The starting design is an antibody Fv that sits mostly on the loops of its target, a cupin type-2 domain-containing protein from Acetobacteraceae.

Target: MSASRTLPPSARPFTRSAEAETTVITAVEGRPLPGPVRLRTLAVTPSMVFVETTFAPGVGSPPHSHADHDSIVYVVRGRMRVTIGGETWEAGPGDAFQHLPGVVHHMEALEETVTVEVKSPPVRTW

Starting design: VH: QVQLQESGPGLVKPSETLSLTCTVSGGSISGIPLTWIRQPPGKGLEWIGYIINSRYTNYNPSLKSRVTISVDTSKSQFSLKLSSVTAADTAVYYCATNGDEGDPFPGVYRVWGHGTTVTVSS VL: DIQMTQSPSSVSASVGDRVTITCRASQGILDVLAWYQQKPGKAPKLLIYAADILESGVPSRFSGSGSGTDFTLTISSLQPEDFATYYCQQFFSTSITFGQGTKVEIK

Computed backbone of the complex, before any changes:
């Protein structure tokens, strides 16, 4: 795999939440977002990256897919409409879903929503 | 720049297995959808399926029971096997891909092989 | 499967004409649609993806529009090299499907 978007591993094995860097992102996989999204990179290993994302109501991701990684998303709080491979659900706290390579997915927050997501390998998609 | 070339026999007998190979050059075979698409004479395009990273497959539901797509990374090749063929499987067969690792739309096809004609006949 | 239905099946047109081709999906696919051009004996060529994004190197006389179930490809001023068959493709679901094609012929 090319290292052109691979994130470098975290220097330490522990991350305090207050010290995690917040990035405001405006695109995912090259597609513009309908509004700004707050992303925090919580941890990176040679095998995976773990991020937290905060969405305002009506914000999410446009339809997109990726071939170079898969990911699992977990809803910490809020409510989100998710479409994966042409099928749609509403996800609330405790729900999880996956984004496999080649599968188009789309998300829209129905209220302020916080998710965590693991991606493997650890690629920067923003 | 990634380039694709199909190869395999042009004539297959009914009930046998159609077997084609696509050779990938000018780039990595990893991290891109390795796709087969066919076109019967005078008709439209039909997606057969893809494989990503030797592991993640999706196949056309109408063909799924007869289709296997596999990868030989050491030869930079991927293959199509379609079993139990009939005259309805006569077509030009294309391999295709989005052409670039990290493309936000791996489900569109920017790079195609030249196509190879397969005739199913006694 | 999501069925993609193109209209018309063929159109006869002259150089300089505006040509409009439609594609209807059997269910909503958001903007997850591509358009291809195919000339006889050749592989298809990507023109437009995400319903309205022009592929690099494709002339600006080509444009796409639509979302949901109804999509349109427009050639604003037909050129001699544009006589071909055009296909739409959805890639919204895990089962990718193409329209049946629209042939653009010289009048």
């Amino acid at each position: 795999m090319s290292a052109s978007r691979t994130l470098p591993p975290s220097a330490r094995p522990f991350t305090r939440s207050a010290e995690a860097e917040t990035t405001v992102i405006t695109a995912v996989e090259g597609r513009p977002l309908p509004g700004p999204v707050r992303l925090r990179t919580l941890a990176v290993t040679p095998s995976m990256v773990f991020v937290e994302t905060t969405f305002a109501p009506g914000v999410g991701s446009p339809p997109h897919s990726h071939a170079d990684h898969d990911s699992i998303v977990y809803v910490v709080r809020g409510r989100m409409r998710v479409t994966i491979g042409g099928e749609t659900w509403e996800a609330g706290p405790g729900d999880a879903f996956q984004h496999l390579p080649g599968v188009v997915h789309h998300m829209e927050a129905l209220e302020e929503t916080v998710t965590v997501e693991v991606k493997s390998p650890p690629v920067r998609t923003w | 720049q990634v380039q694709l070339q199909e190869s395999g026999p042009g004539l297959v007998k009914p009930s046998e297995t159609l077997s084609l190979t696509c050779t990938v050059s000018g780039g990595s075979i990893s991290g891109i959808p390795l796709t087969w698409i066919r076109q019967p004479p005078g008709k439209g395009l039909e997606w057969i399926g893809y494989i990503i990273n030797s592991r993640y497959t999706n196949y056309n539901p109408s063909l799924k029971s007869r289709v296997t797509i596999s990868v030989d990374t050491s030869k930079s090749q991927f293959s199509l096997k379609l079993s139990s063929v009939t005259a309805a499987d006569t077509a030009v067969y294309y391999c295709a891909t989005n052409g670039d690792e990290g493309d936000p739309f791996p489900g569109v096809y920017r790079v195609w092989g030249h196509g190879t004609t397969v005739t199913v006949s006694s | 499967d999501i069925q993609m239905t193109q209209s018309p099946s063929s159109v006869s047109a002259s150089v300089g004409d505006r040509v409009t081709i439609t594609c209807r999906a059997s269910q909503g696919i958001l903007d997850v649609l591509a358009w291809y051009q195919q000339k006889p004996g050749k592989a298809p060529k990507l023109l437009i993806y995400a319903a309205d994004i022009l592929e690099s190197g494709v002339p600006s006389r080509f444009s796409g529009s639509g979302s949901g179930t109804d999509f349109t490809l427009t050639i604003s001023s037909l050129q001699p090299e544009d006589f071909a068959t055009y296909y739409c493709q959805q890639f919204f679901s895990t089962s990718i499907t193409f329209g049946q094609g629209t042939k653009v012929e010289i009048k």

Numbering runs sequentially along each chain. Binder residues are marked VH or VL, and all others belong to the target. The third VH loop lies along S65 to A67 and reaches R31, the second meets D70 and P101, and VL covers P63, G86 and H106. Every structure and binding verdict here comes from computation, not measurement.

## Candidate 1: VL L30N, F92T and T94L

In the starting design, our first parent, VL L30 rests on P63 and H106, VL F92 on T83 and G86, and VL T94 on V103. Given these three mutations, the binder is predicted to bind far worse, so the parent stays. The model finds no reliable placement for this candidate, so contacts cannot assign blame.

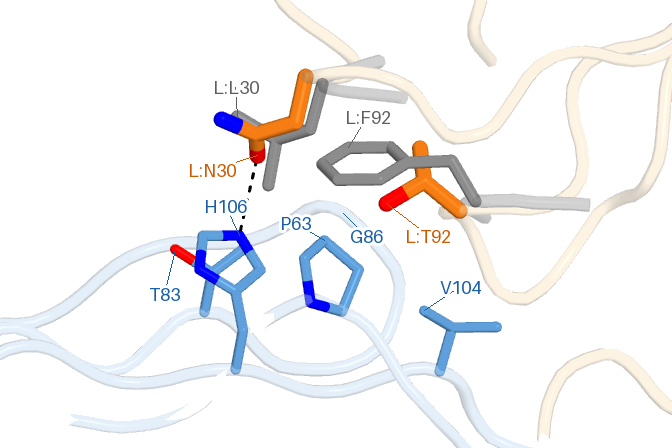
VL F92T and L30N near target P63, G86 and H106, with old side chains gray, new ones orange and target residues blue. Dashes in these pictures mark polar contacts in a single prediction; the text counts only contacts that most of the models share.

## Candidate 2: VH P33A and E101P, VL L30E

VH P33 grazes A67, VH E101 brushes M1, S2 and D68, and VL L30 covers P63 and H106. These mutations leave predicted binding about as it is, and the parent stays. VL E30 loses P63 but hydrogen-bonds to H106, perhaps an even trade.

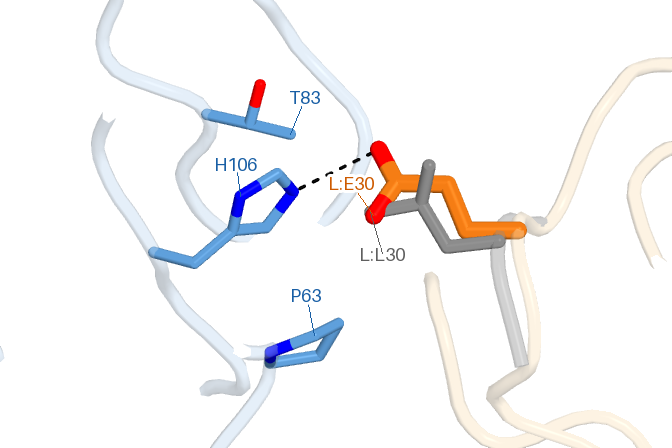
VL L30E beside target P63, T83 and H106.

## Candidate 3: VH P106V

VH P106 lies against S65, H66 and A67. Bottom line on valine here: improved predicted binding, and a new parent. VH V106 keeps those contacts, reaches target G102 and hydrogen-bonds to S65 through its backbone. Proline has no backbone NH to donate, so restoring one plausibly helps.

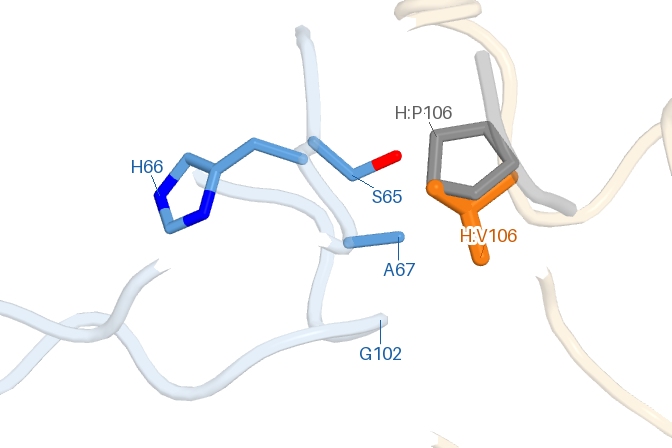
VH P106V among target S65, H66, A67 and G102.

## Candidate 4: VH P33A, S54G and E101P

In this parent, VH P33 and VH S54 make no lasting contact, while VH E101 touches M1 and hydrogen-bonds to the S2 backbone. Status of the trio: predicted affinity roughly retained, parent unchanged. None of the replacements holds on to the target, suggesting that its N-terminus contributes little.

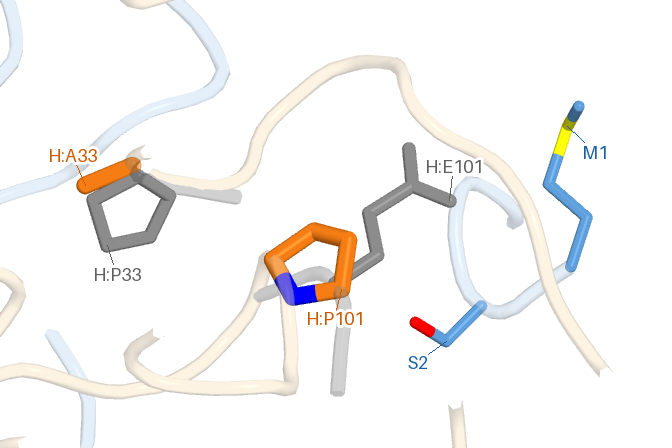
VH E101P and P33A with target M1 and S2.

## Candidate 5: VH G102D, VL F92Y

VH G102 has no regular partner, while VL F92 contacts T83 and G86 and shares a backbone hydrogen bond with the latter. What the pair does, basically, is boost predicted binding, and both mutations carry forward.

VL Y92 gives up T83 and that bond but stays on G86, and now both packs against and hydrogen-bonds to H106. VH D102 only grazes E29, and VH Y56 gains packing against D70. Tyrosine's hydroxyl suits a histidine and may explain the gain, though neither mutation is tested alone.

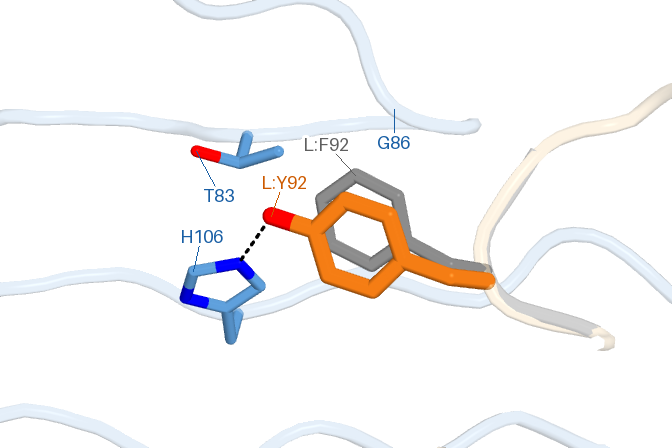
VL F92Y near target T83, G86 and H106.

## Candidate 6: VL A50D

VL A50 just reaches R31. With aspartate there, the binder is predicted to bind worse, so the parent stays. VL D50 forms a salt bridge with R31 and VH F105 gains H64 and V104, so the contacts do not explain the loss. One possible cost is crowding a second acid around an arginine already paired with VL D31.

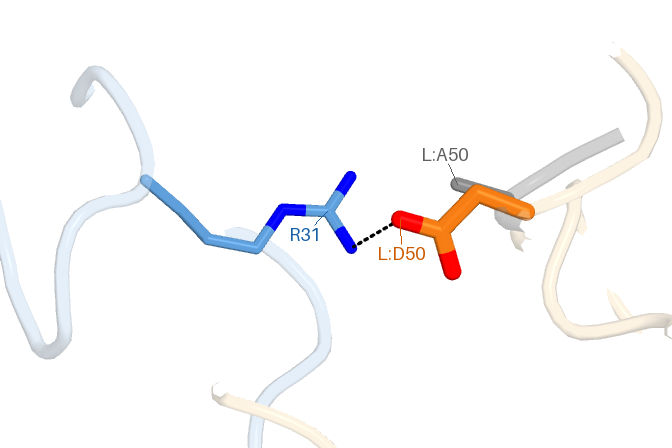
VL A50D beside target R31.

## Candidate 7: VH G31Y and P104K, VL D31W

VH G31 skims A67, VH P104 touches E29 and R31 while hydrogen-bonding to S65, and VL D31 pairs with R31. What these mutations do to predicted binding is weaken it, and they are dropped.

VH Y31 gains M1 and D68, and VL W31 finds P63, but the salt bridge is gone. VH K104 loses R31 and some bonding to S65. Removing an acid and adding a positive charge near arginine is a plausible culprit.

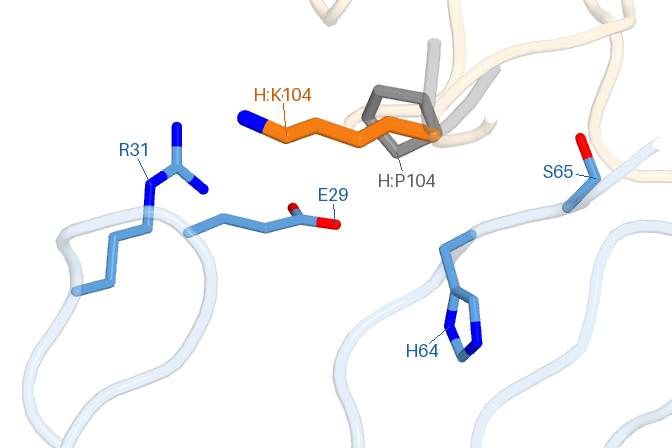
VH P104K near target E29, R31, H64 and S65.

## Candidate 8: VH N53L, VL L30D and F91P

VH N53 hydrogen-bonds to the A67 backbone, VL L30 meets P63 and H106, and VL F91 brushes V104. Bottom line: predicted binding is essentially unaffected, and the parent stands. VH L53 rests on D68 instead, VL D30 loses H106, and VL P91 still brushes V104. VL Q27 gains a bond to the G86 backbone, so gains and losses may cancel.

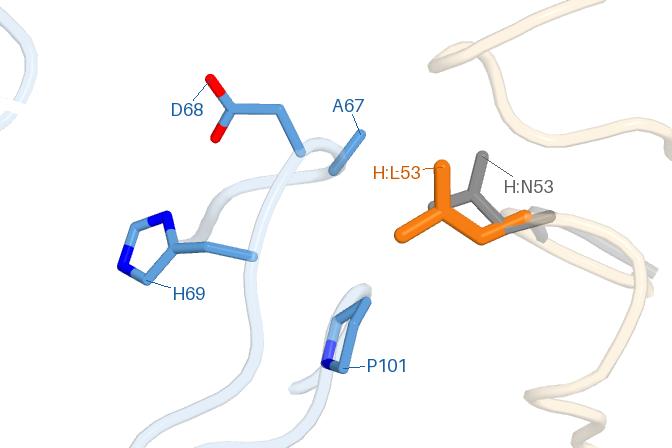
VH N53L near target A67, D68, H69 and P101.

## Candidate 9: VH G31M, VL Y92M

VH G31 lightly touches A67, and VL Y92 engages G86 and H106. Status of this pair: predicted affinity diminished versus the parent, which stays. VH M31 reaches D68, and VH Y56 loses its packing against D70. VL M92 returns to T83 and the G86 backbone bond, abandoning H106, which fits the idea that tyrosine's hold on the histidine matters.

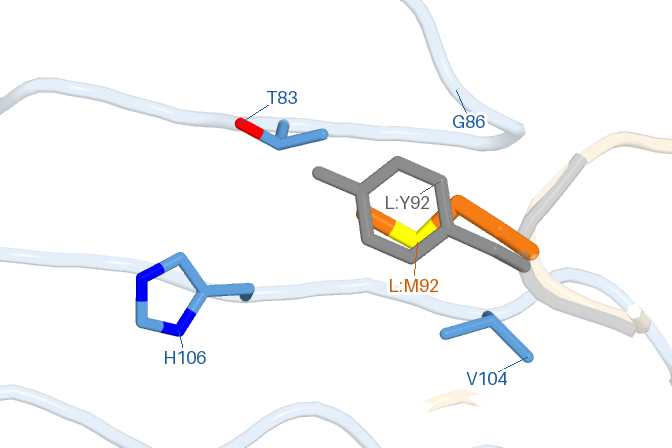
VL Y92M near target T83, G86 and H106.

## Candidate 10: VH F105Q

VH F105 lies against R31 and P63. What glutamine does, basically, is sharply reduce predicted binding, and it is discarded. VH Q105 only skims R31 and S65, while neighboring VH P104 loses R31 and its backbone-to-backbone bond with S65. The ring probably offers arginine and proline a flat face while bracing the loop.

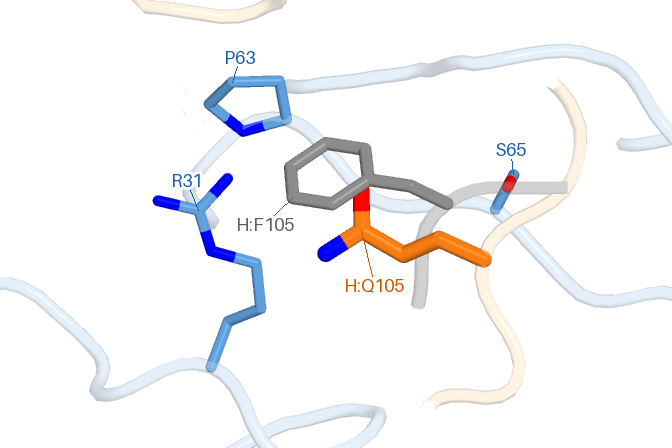
VH F105Q with target R31, P63 and S65.

## Candidate 11: VH Y109F, VL F91P

VH Y109 has no persistent target contact, and VL F91 grazes V104. Given both mutations, the binder is expected to bind much as before, so neither is kept. Contacts are unchanged, suggesting that both positions are peripheral.

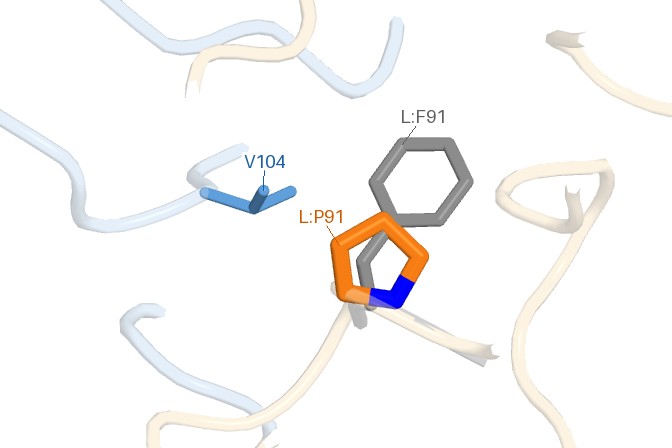
VL F91P beside target V104.

## Candidate 12: VH N53L and G107S, VL F91P

VH N53 bonds to the A67 backbone, VH G107 lacks a steady partner, and VL F91 skims V104. The predicted effect on binding is to strengthen it, making this the new parent.

VH L53 settles on D68, while the other two replacements add no contacts. Nearby, VH P104 gains H64, and VH F105 gains H64 and V104. VH S107 may steady the loop, since serine is less flexible than glycine. But this differs from candidate 8 in also keeping VL L30, so the credit is uncertain.

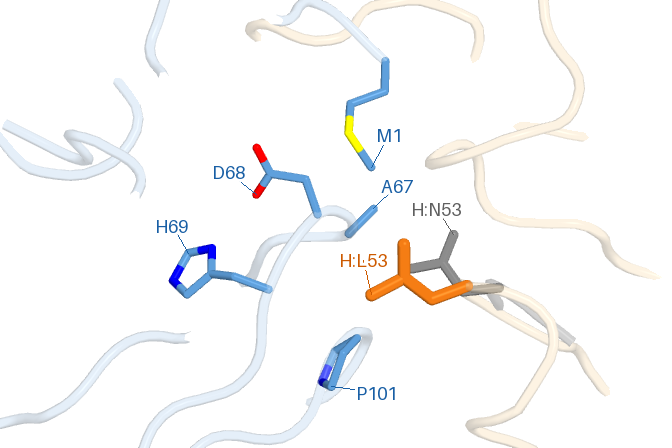
VH N53L with target A67, D68, H69 and P101.

## Candidate 13: VH I52L and D100K, VL L30F

VH I52 touches A67 and P101, VH D100 has no stable contact, and VL L30 covers P63 and H106. Bottom line: poorer predicted binding, and the parent holds. VL F30 keeps both partners and VH K100 finds none. VH L52 loses A67, while VH Y50, VH L53 and VH Y56 all lose packing, hinting that isoleucine's shape seats this loop.

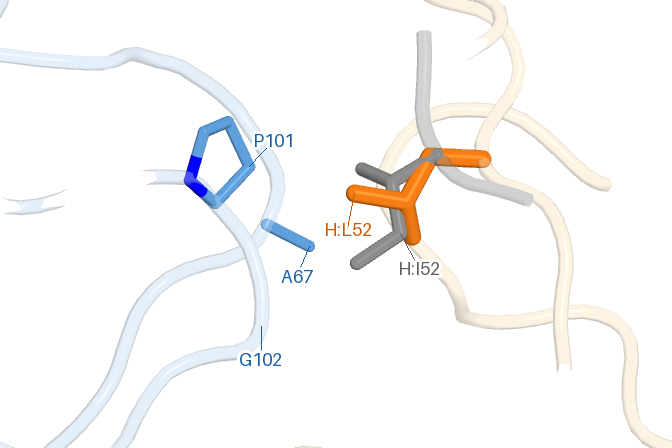
VH I52L near target A67, P101 and G102.

## Candidate 14: VH S30N

VH S30 makes no lasting target contact. Status of asparagine here: predicted affinity about retained, parent unchanged. VH N30 also finds no partner. VH P104 loses H64 and VH F105 loses V104, so those contacts may be dispensable.

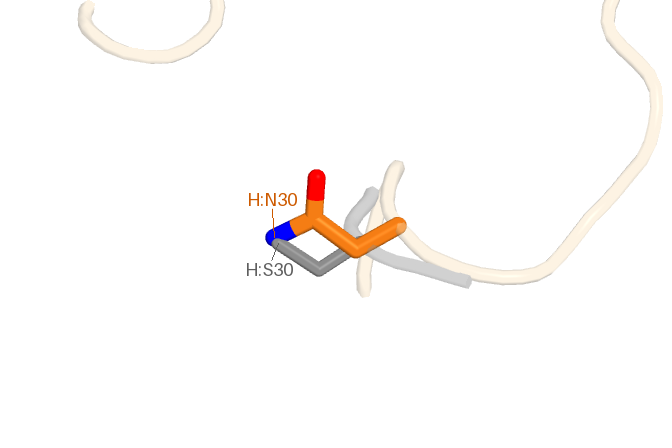
VH S30N, with no target residue close enough to draw.

## What this target wants

The best design is candidate 12, predicted to bind far better than the start. It carries VH N53L, G102D, P106V and G107S, plus VL F91P and F92Y.

Final design: VH: QVQLQESGPGLVKPSETLSLTCTVSGGSISGIPLTWIRQPPGKGLEWIGYIILSRYTNYNPSLKSRVTISVDTSKSQFSLKLSSVTAADTAVYYCATNGDEDDPFVSVYRVWGHGTTVTVSS VL: DIQMTQSPSSVSASVGDRVTITCRASQGILDVLAWYQQKPGKAPKLLIYAADILESGVPSRFSGSGSGTDFTLTISSLQPEDFATYYCQQPYSTSITFGQGTKVEIK

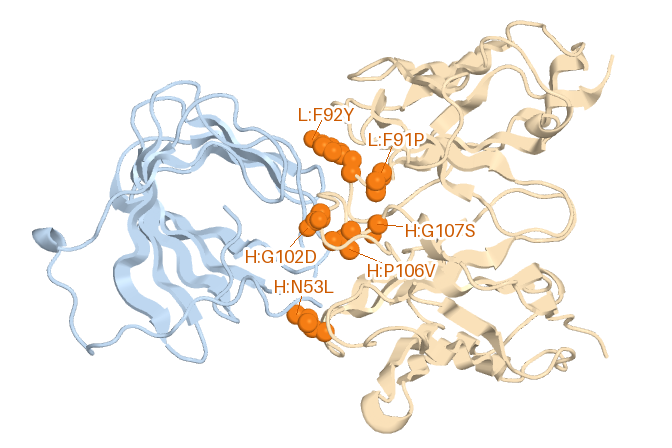
The final complex, with the target pale blue, the binder pale orange and mutated side chains as orange spheres.

The predictions favor a third VH loop fitted along target P63 to A67, with proline at VH 104, an aromatic ring at VH 105 and valine, with its free backbone NH, at VH 106. They also favor tyrosine at VL 92 facing H106 and an acid at VL 31 facing R31. Isoleucine at VH 52 appears to support VH Y50 and VH Y56, which hydrogen-bond to target G102 and D70. Of these preferences, only those at VH 105 and VH 106 rest on single mutations.

The predictions argue against trading the VH 105 ring for glutamine or adding an acid at VL 50 and, less directly, against shrinking VL 92 or placing lysine beside R31.